# Fitting an antibody to a glutaredoxin domain

The surface this antibody covers combines a short helix, a tyrosine-rich loop and neighboring loops bearing methionine and proline. It belongs to a glutaredoxin domain-containing protein from Negativicutes. All structures and binding effects here are computed estimates, not measurements.

Target sequence: MKKITVLYMDGCPYCRNAARAMDELEKAYSAYEAVPVEWIEETREGEKAQAFAKEYYYVPSMFVDGAKLYEAKPGESYEECKRCVEAVFQAAVD

Starting heavy and light variable domains: VH: QVQLQQSGPRLVRPSQTLSLTCAISGDSVSGSYVAWSWIRQSPSRGLEWLGRTIYRLGWKDDYAVSVKSRITVNPDTSRNQFTLQLNSVTPEDTALYYCARELYYGGQYSFYFDYWGQGTLVTVSS VL: QSALTQPASVSGSPGQSITISCTGTSSDSGGMDLVSWYQQHPDKAPKVLLYEASKRPSGVSSRFSGSKSGNTASLTISGLQAEDQADYHCSSVTSDGLLVFGGGTKLTVL

This is the structural model for those sequences.
């Protein structure tokens, strides 16, 4: 299984949606619970985030093996977020 | 208090470059969680957002599709200002141009303009 | 062209309530959550009244309220006053973060 890296910002409602979606999916599927997830906060951890700076615009953004698999969009619903996060988990376990 | 002061020529010939400057006081052009935008207004098209620049792990720009091939928005941290350059202008670029501070940051996505410059009417004609 | 449609004009009498609509295409229904409204008096820059469909910045009168339903956002002005006579603009954002404005609505207070 592969690590998920999440670029996020404190106070972001889309980031809270993604965290909630991940929690729900991990509780429903033990395989997803085993996937390592690293959270990088853009401002506080700017040096770590700089490695991704040219690869994302909106938070949250999720990467697996250096590929961006999900990036939130303005106006995105929780259900859209959860579908995308599940696809990221599927790629990580594959 | 944030204030935006515009300057630049009011008459530009067709095919030349329109250049405007927006000087900022009470805030920083490289400040977190705000973007700096240009907007224009004409009787035939109303308000049109043209583009923005924002500092987030480097400078990032977004431009309206209609002008993307011709527009640049440049920050200048040493003078605390930002500029609009619009290349290859035609009479259809005649408009009242505004700069504005945009509350746009990756965490909240608010996308509204709280402070505006005074406006500059630019005429494009021979 | 604008992807947001507003009525060209509306009118009302002092003390009444009026509503101005802003209707988008259905390509991004989530974008109506991100509608902003601006008031513009003659020869002045626009001033924001509402953002995120219904939120009011500090200093904006509670007479201005907003709502959305489907692809339509609405600005309601209650207790109409003579100084409310102005142009009103809505804006929204695409999923790529690009802003669009409606065509504007001229409000006349009789």
């Amino acid at each position: 299984m592969k690590k998920i890296t999440v670029l996020y910002m404190d106070g972001c409602p889309y980031c809270r949606n993604a965290a909630r979606a991940m929690d729900e999916l991990e509780k429903a599927y033990s395989a997803y619970e085993a996937v390592p997830v690293e959270w990088i906060e853009e401002t506080r951890e700017g040096e770590k985030a700089q490695a991704f700076a040219k690869e994302y615009y909106y938070v949250p953004s999720m990467f697996v093996d250096g590929a961006k698999l999900y990036e939130a969009k303005p106006g995105e619903s929780y259900e859209e977020c959860k579908r995308c996060v599940e696809a990221v988990f599927q790629a990580a376990v594959d | 208090q944030v204030q935006l002061q515009q300057s630049g020529p009011r008459l530009v010939r067709p095919s030349q470059t329109l250049s405007l400057t927006c000087a900022i006081s009470g805030d920083s052009v490289s400040g977190s969680y705000v973007a700096w935008s240009w907007i224009r207004q004409s009787p035939s098209r109303g308000l049109e957002w043209l583009g923005r620049t924002i500092y987030r792990l480097g400078w990032k720009d977004d431009y309206a599709v209609s002008v993307k091939s011709r527009i640049t928005v440049n920050p200048d941290t040493s003078r605390n200002q930002f500029t609009l350059q619009l290349n290859s202008v035609t009479p259809e670029d005649t408009a009242l141009y505004y700069c504005a501070r945009e509350l746009y940051y990756g965490g909240q996505y608010s996308f509204y303009f709280d402070y505006w410059g005074q406006g500059t009417l630019v005429t494009v004609s021979s | 062209q604008s992807a947001l449609t507003q009525p060209a004009s509306v009118s009302g009498s002092p003390g009444q309530s009026i509503t101005i609509s802003c209707t988008g295409t259905s390509s991004d229904s989530g974008g109506m959550d991100l509608v902003s409204w601006y008031q513009q008096h003659p020869d002045k820059a626009p001033k924001v009244l509402l953002y995120e469909a219904s939120k009011r910045p500090s200093g904006v009168s509670s007479r201005f309220s907003g709502s959305k339903s489907g692809n339509t956002a609405s600005l309601t002005i209650s207790g109409l006053q003579a100084e409310d006579q102005a142009d009103y603009h809505c804006s929204s954002v695409t999923s790529d973060g690009l802003l669009v404005f409606g065509g504007g609505t001229k409000l006349t207070v009789l």

Numbering runs sequentially along each chain. Antibody residues are marked heavy or light, and all others are the target's. Each round modifies the working design, the best so far, and its substitutions carry forward only if predicted binding improves.

## Heavy CDR2 and CDR3

Heavy L57 rests on target E42, A49 and A53, while heavy Y109 contacts Y14 and Y58 and hydrogen-bonds to V59's backbone. Do heavy L57G and heavy Y109S weaken predicted binding? Yes, they do. No reliable pose emerges, though removing two large side chains probably costs packing.

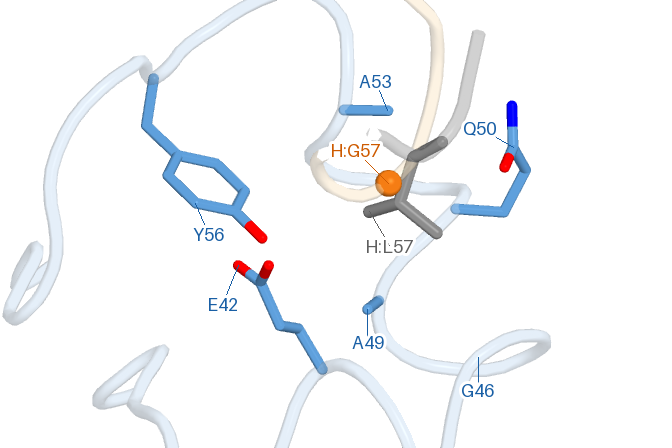
Heavy L57G near target E42, A49 and A53, with the old side chain gray, the new orange and target residues blue. Each close-up shows one of several predicted models, with close polar atoms joined by dashes; the text counts only contacts that most of the models share.

Heavy S110 has no consistent target contact. Is heavy S110T predicted to bind worse than the working design? No, they're comparable. Threonine finds no partner either, and heavy Y104 loses its packing against Y58 at no apparent cost.

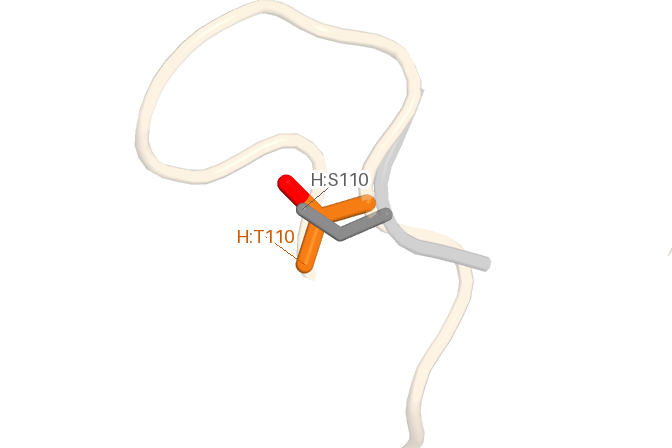
Heavy S110T, with no target residue close enough to show.

Heavy G106 grazes target M9 and C12. Does heavy G106S bind more tightly in the model? No, about as tightly. Serine only brushes M9, apparently adding little.

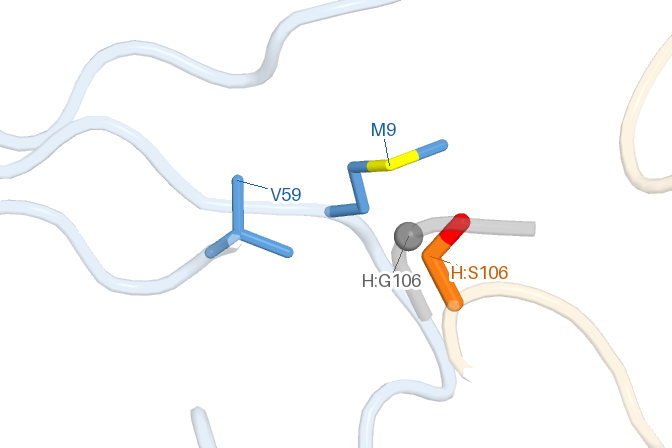
Heavy G106S beside target M9 and V59.

## Around target E42, Y58 and C12

Heavy R56 forms a salt bridge with target E42 and hydrogen-bonds to Y57's backbone, while light D96's backbone bonds to Y58. With heavy R56N and light D96E, would predicted binding strengthen? No, it would weaken. Light E96 keeps the backbone bond, but heavy N56 offers only a hydrogen bond to E42, and heavy L57 stops packing there. The lost charge pairing is a plausible cause.

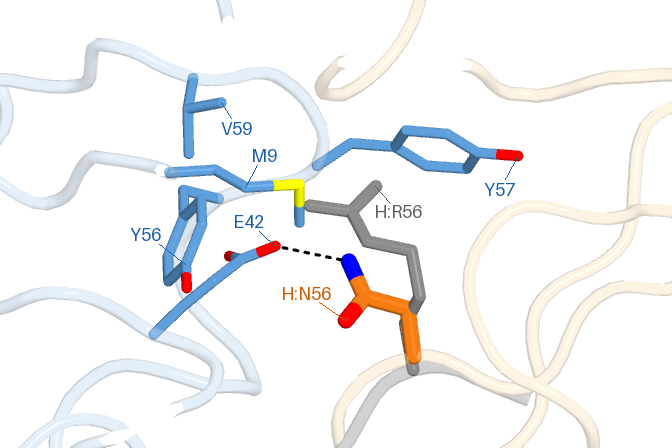
Heavy R56N near target E42 and Y57.

Light G97's backbone also hydrogen-bonds to target Y58. What do light G97V and heavy R56Y, which replaces E42's partner, do to predicted binding? They impair it severely. The pose is uncertain, so either the missing charge or valine's bulk could be responsible.

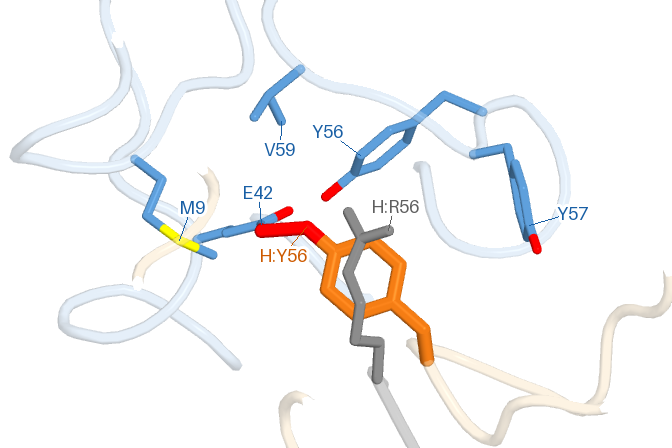
Heavy R56Y near target M9, E42 and Y57.

Heavy G107 skims target M9, G11, C12, P13 and V59. Does heavy G107V weaken binding? No, predicted binding looks unaffected. Valine still skims G11 through P13, suggesting room for a side chain but little to grip.

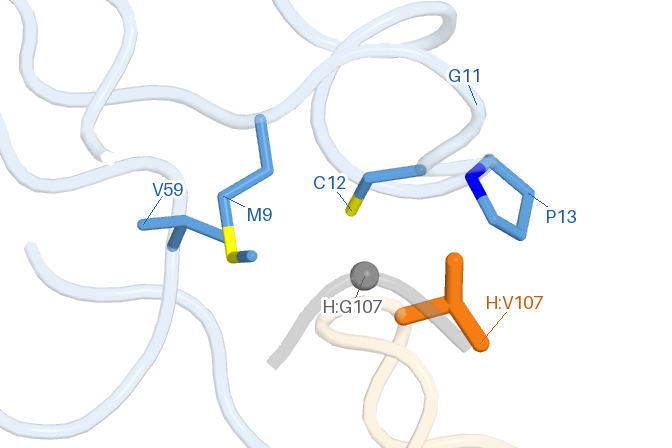
Heavy G107V beside target G11, C12 and P13.

Light S95 brushes target Y58, K73 and P74, while heavy R56 holds E42 and Y57. Is a variant with heavy R56V and light S95D expected to bind worse? Yes, far worse. It has no dependable pose. Valine cannot form a salt bridge, which may matter.

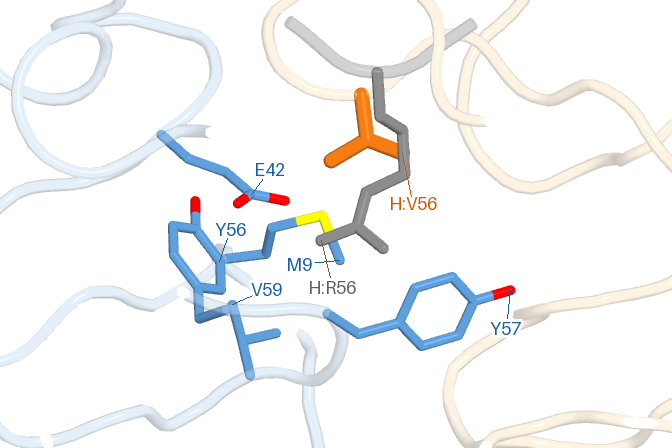
Heavy R56V near target E42, Y56 and Y57.

Starting from those same contacts, do heavy R56M and light S95D tighten modelled binding? No, they loosen it greatly, again leaving the pose unresolved. Methionine's length may not replace arginine's charge, though the aspartate could be hurting both rounds.

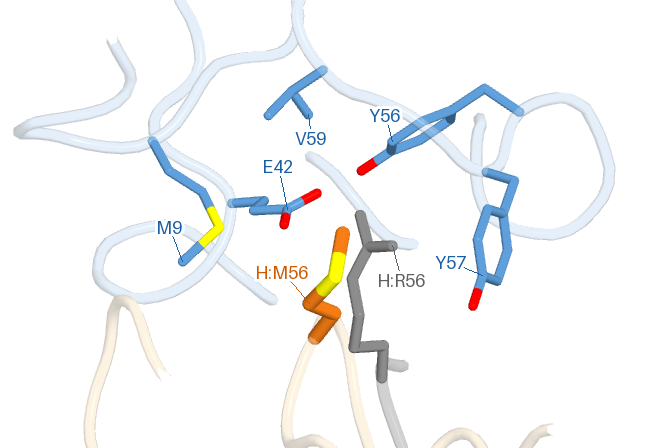
Heavy R56M near target E42, Y57 and V59.

## The edges at target M9 and G75

Heavy Y33 lies against target M9, and light T94 grazes P74. Would heavy Y33H and light T94F strengthen predicted binding? No, it would stay about the same. Both new rings merely brush those partners. Heavy Q108 replaces heavy Y104 against Y58 and hydrogen-bonds to V59's backbone, perhaps offsetting the losses.

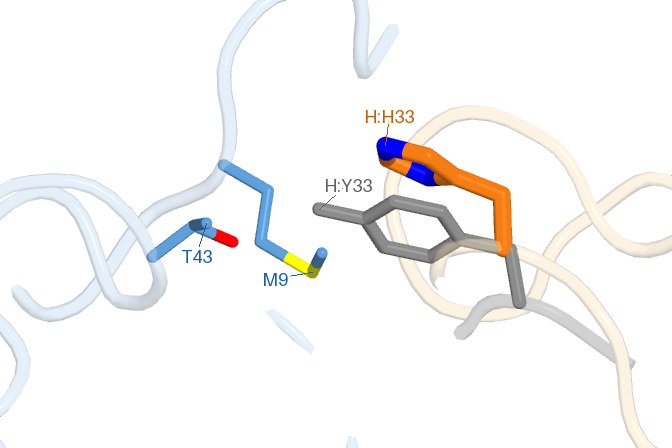
Heavy Y33H beside target M9 and T43.

Heavy G106 skims target M9 and C12, and light G30 skims G75. How do heavy G106S and light G30D affect predicted binding? Hardly at all. Serine has no lasting contact, aspartate sits near the similarly charged E80, and heavy Q108 meets P13. Repulsion and new packing may both be minor.

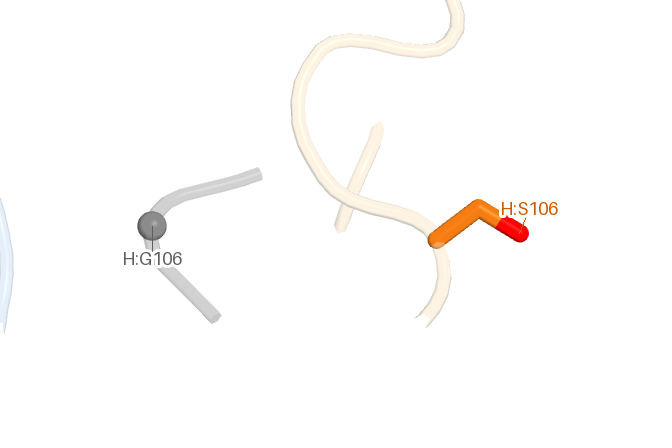
Heavy G106S, with the old binder overlaid on the new pose and no target residue in range.

Does light G30M, at that same glancing contact with G75, weaken binding? No, the prediction holds level. Methionine finds no stable partner, and heavy Y109 stops packing against Y14 and Y58, hinting that this packing is dispensable.

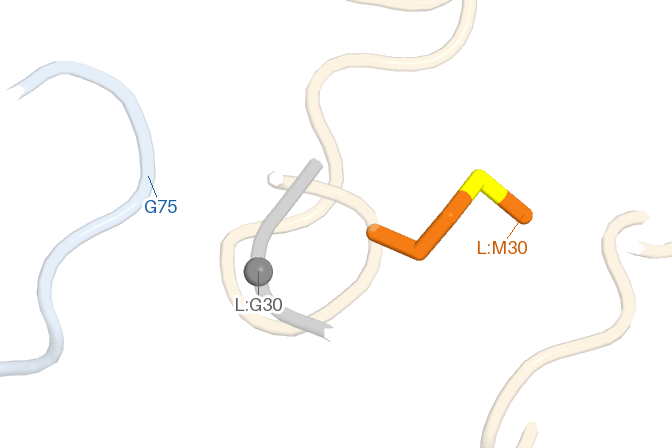
Light G30M near target G75.

## The target helix and the loops at P13 and P74

Heavy G58 makes no regular contact with the target. Is heavy G58I predicted to bind worse? No, it's better, and it joins the working design. Isoleucine settles against A53 and K54 at the helix's end, while heavy Q108 gains P13 and heavy Y104 leaves Y58. Added nonpolar contact probably explains the gain.

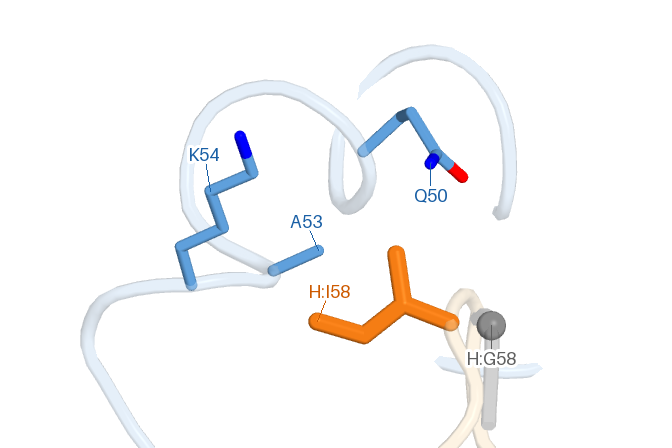
Heavy G58I beside target Q50, A53 and K54.

Heavy L57 now touches target E42, A49, Q50, A53 and Y56, with its backbone bonded to Q50, and heavy I58 covers A53 and K54. Do heavy L57G and heavy I58K give tighter predicted binding? No, much looser. No convincing pose forms, plausibly because the helix loses its hydrophobic cover and the new lysine could repel K54.

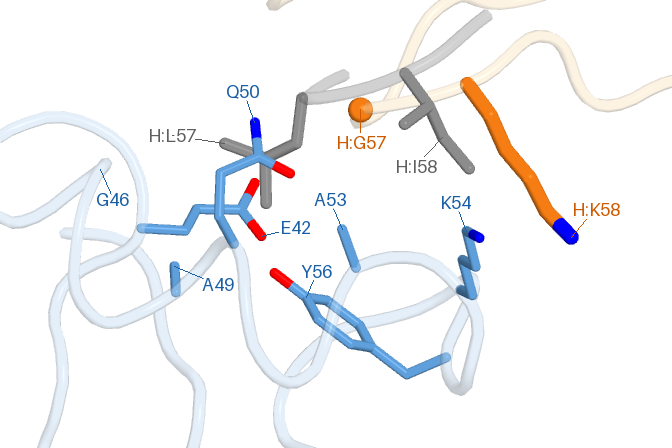
Heavy L57G and heavy I58K near target A49, Q50, A53 and K54.

Heavy Y109 contacts target Y14, Y58 and V59's backbone, whereas light G31 has no steady partner. Would heavy Y109H and light G31L strengthen predicted binding? Yes, and both enter the working design. Histidine retains only Y58, while leucine reaches P74. Leucine against the nonpolar proline ring could supply the gain, but neither substitution is tested alone.

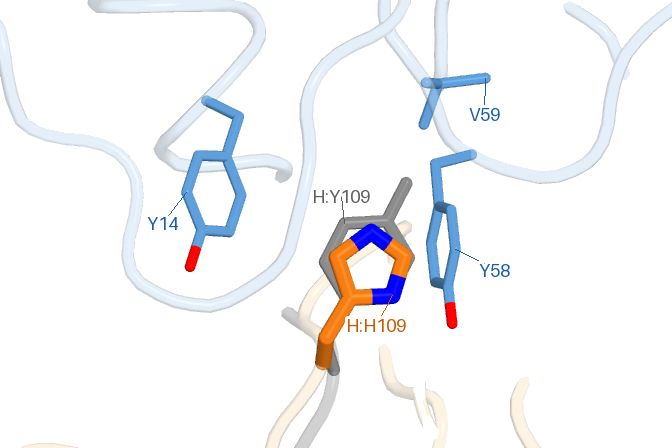
Heavy Y109H near target Y14, Y58 and V59.

Heavy R56 still holds target E42 and Y57, and heavy L57 lines the helix. What do heavy R56G and heavy L57I mean for predicted binding? A large loss. Isoleucine preserves the packing but not the Q50 bond, glycine holds nothing, and a backbone bond between heavy G106 and C12 disappears. Losing arginine again seems the likeliest cause.

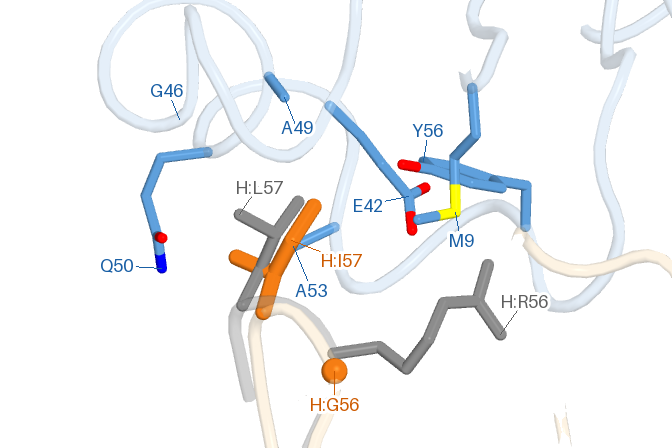
Heavy R56G and heavy L57I near target E42, Q50 and A53.

Heavy I58 rests on target A53 and K54, and light G30 grazes G75. Do heavy I58E and light G30D weaken modelled binding? Yes, they do. Yet glutamate keeps both partners and forms a salt bridge with K54, and aspartate presses against G75. Heavy L57 gains Y56, while heavy Q108 loses P13. These contacts don't readily explain the decline, though partly burying charges may be costly.

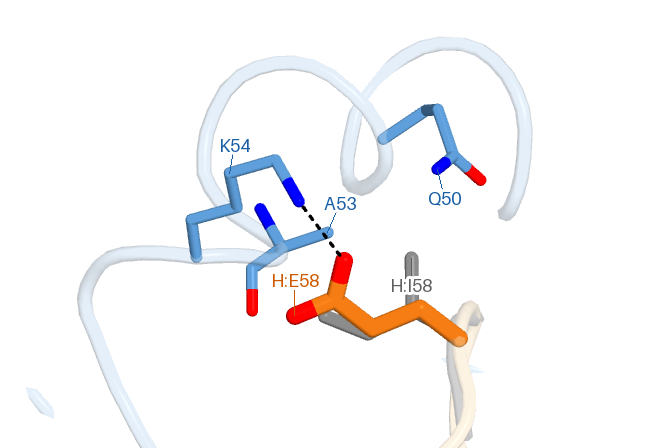
Heavy I58E beside target Q50, A53 and K54.

Heavy G106 shares a backbone hydrogen bond with target C12, while light S29 has no persistent contact. Is a variant with heavy G106D and light S29E predicted to bind worse? No, it's comparable. Aspartate only brushes M9 and C12, and glutamate stays unengaged, so that bond seems to contribute little.

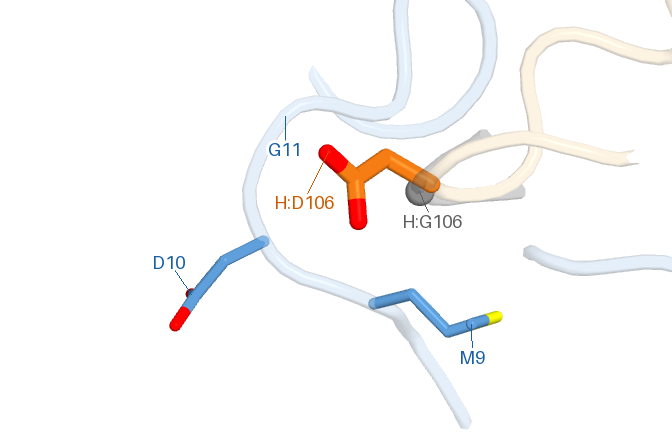
Heavy G106D near target M9, D10 and G11.

Heavy I58 still covers target A53 and K54. Is heavy I58M expected to bind more tightly? No, about as tightly, so isoleucine stays. Methionine covers the same pair, as heavy L57 gains Y56 and heavy Q108 loses P13. Either hydrophobic shape seems to suit this spot.

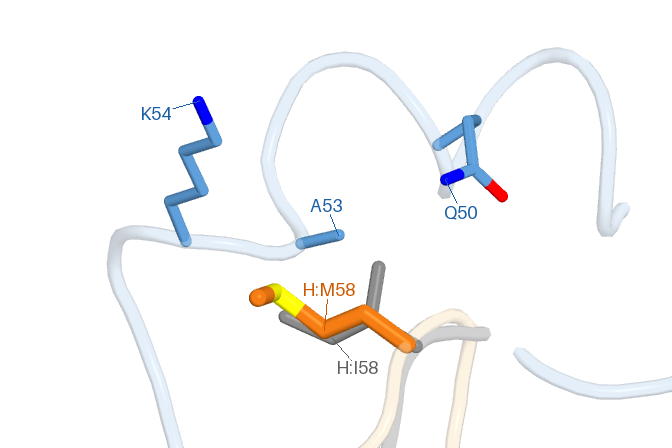
Heavy I58M beside target Q50, A53 and K54.

## The whole interface

The best design carries heavy G58I, heavy Y109H and light G31L. It is predicted to bind far better than the start, with moderate confidence in the modelled interface.

Its sequences: VH: QVQLQQSGPRLVRPSQTLSLTCAISGDSVSGSYVAWSWIRQSPSRGLEWLGRTIYRLIWKDDYAVSVKSRITVNPDTSRNQFTLQLNSVTPEDTALYYCARELYYGGQHSFYFDYWGQGTLVTVSS VL: QSALTQPASVSGSPGQSITISCTGTSSDSGLMDLVSWYQQHPDKAPKVLLYEASKRPSGVSSRFSGSKSGNTASLTISGLQAEDQADYHCSSVTSDGLLVFGGGTKLTVL

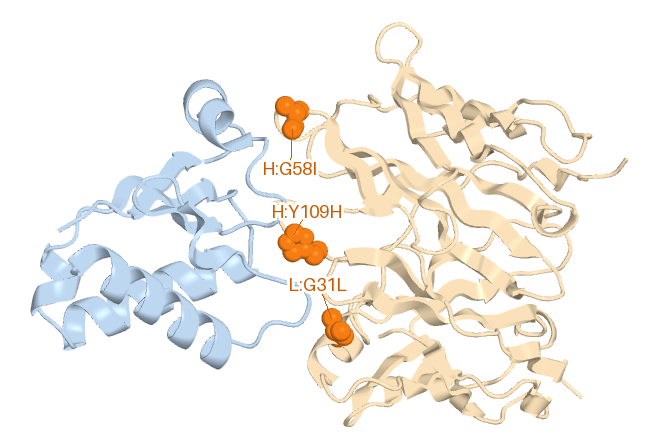
The final complex, with the target pale blue, the binder pale orange and substituted side chains as orange spheres.

The predictions favor arginine at heavy 56 to pair with target E42, leucine at heavy 57 along the helix, and a hydrophobic isoleucine or methionine at heavy 58. They also favor leucine at light 31 against P74, together with histidine at heavy 109 against Y58. Other contacts go untested, including heavy K60 and heavy D62 at Y57, and heavy F111 and light L34 at P74.

The changes to avoid, all seen within paired substitutions, are replacing heavy R56, cutting heavy L57 to glycine and putting either charge at heavy 58. The substitutions tried at heavy 106, 107 and 110 and light 30 offer no predicted gain.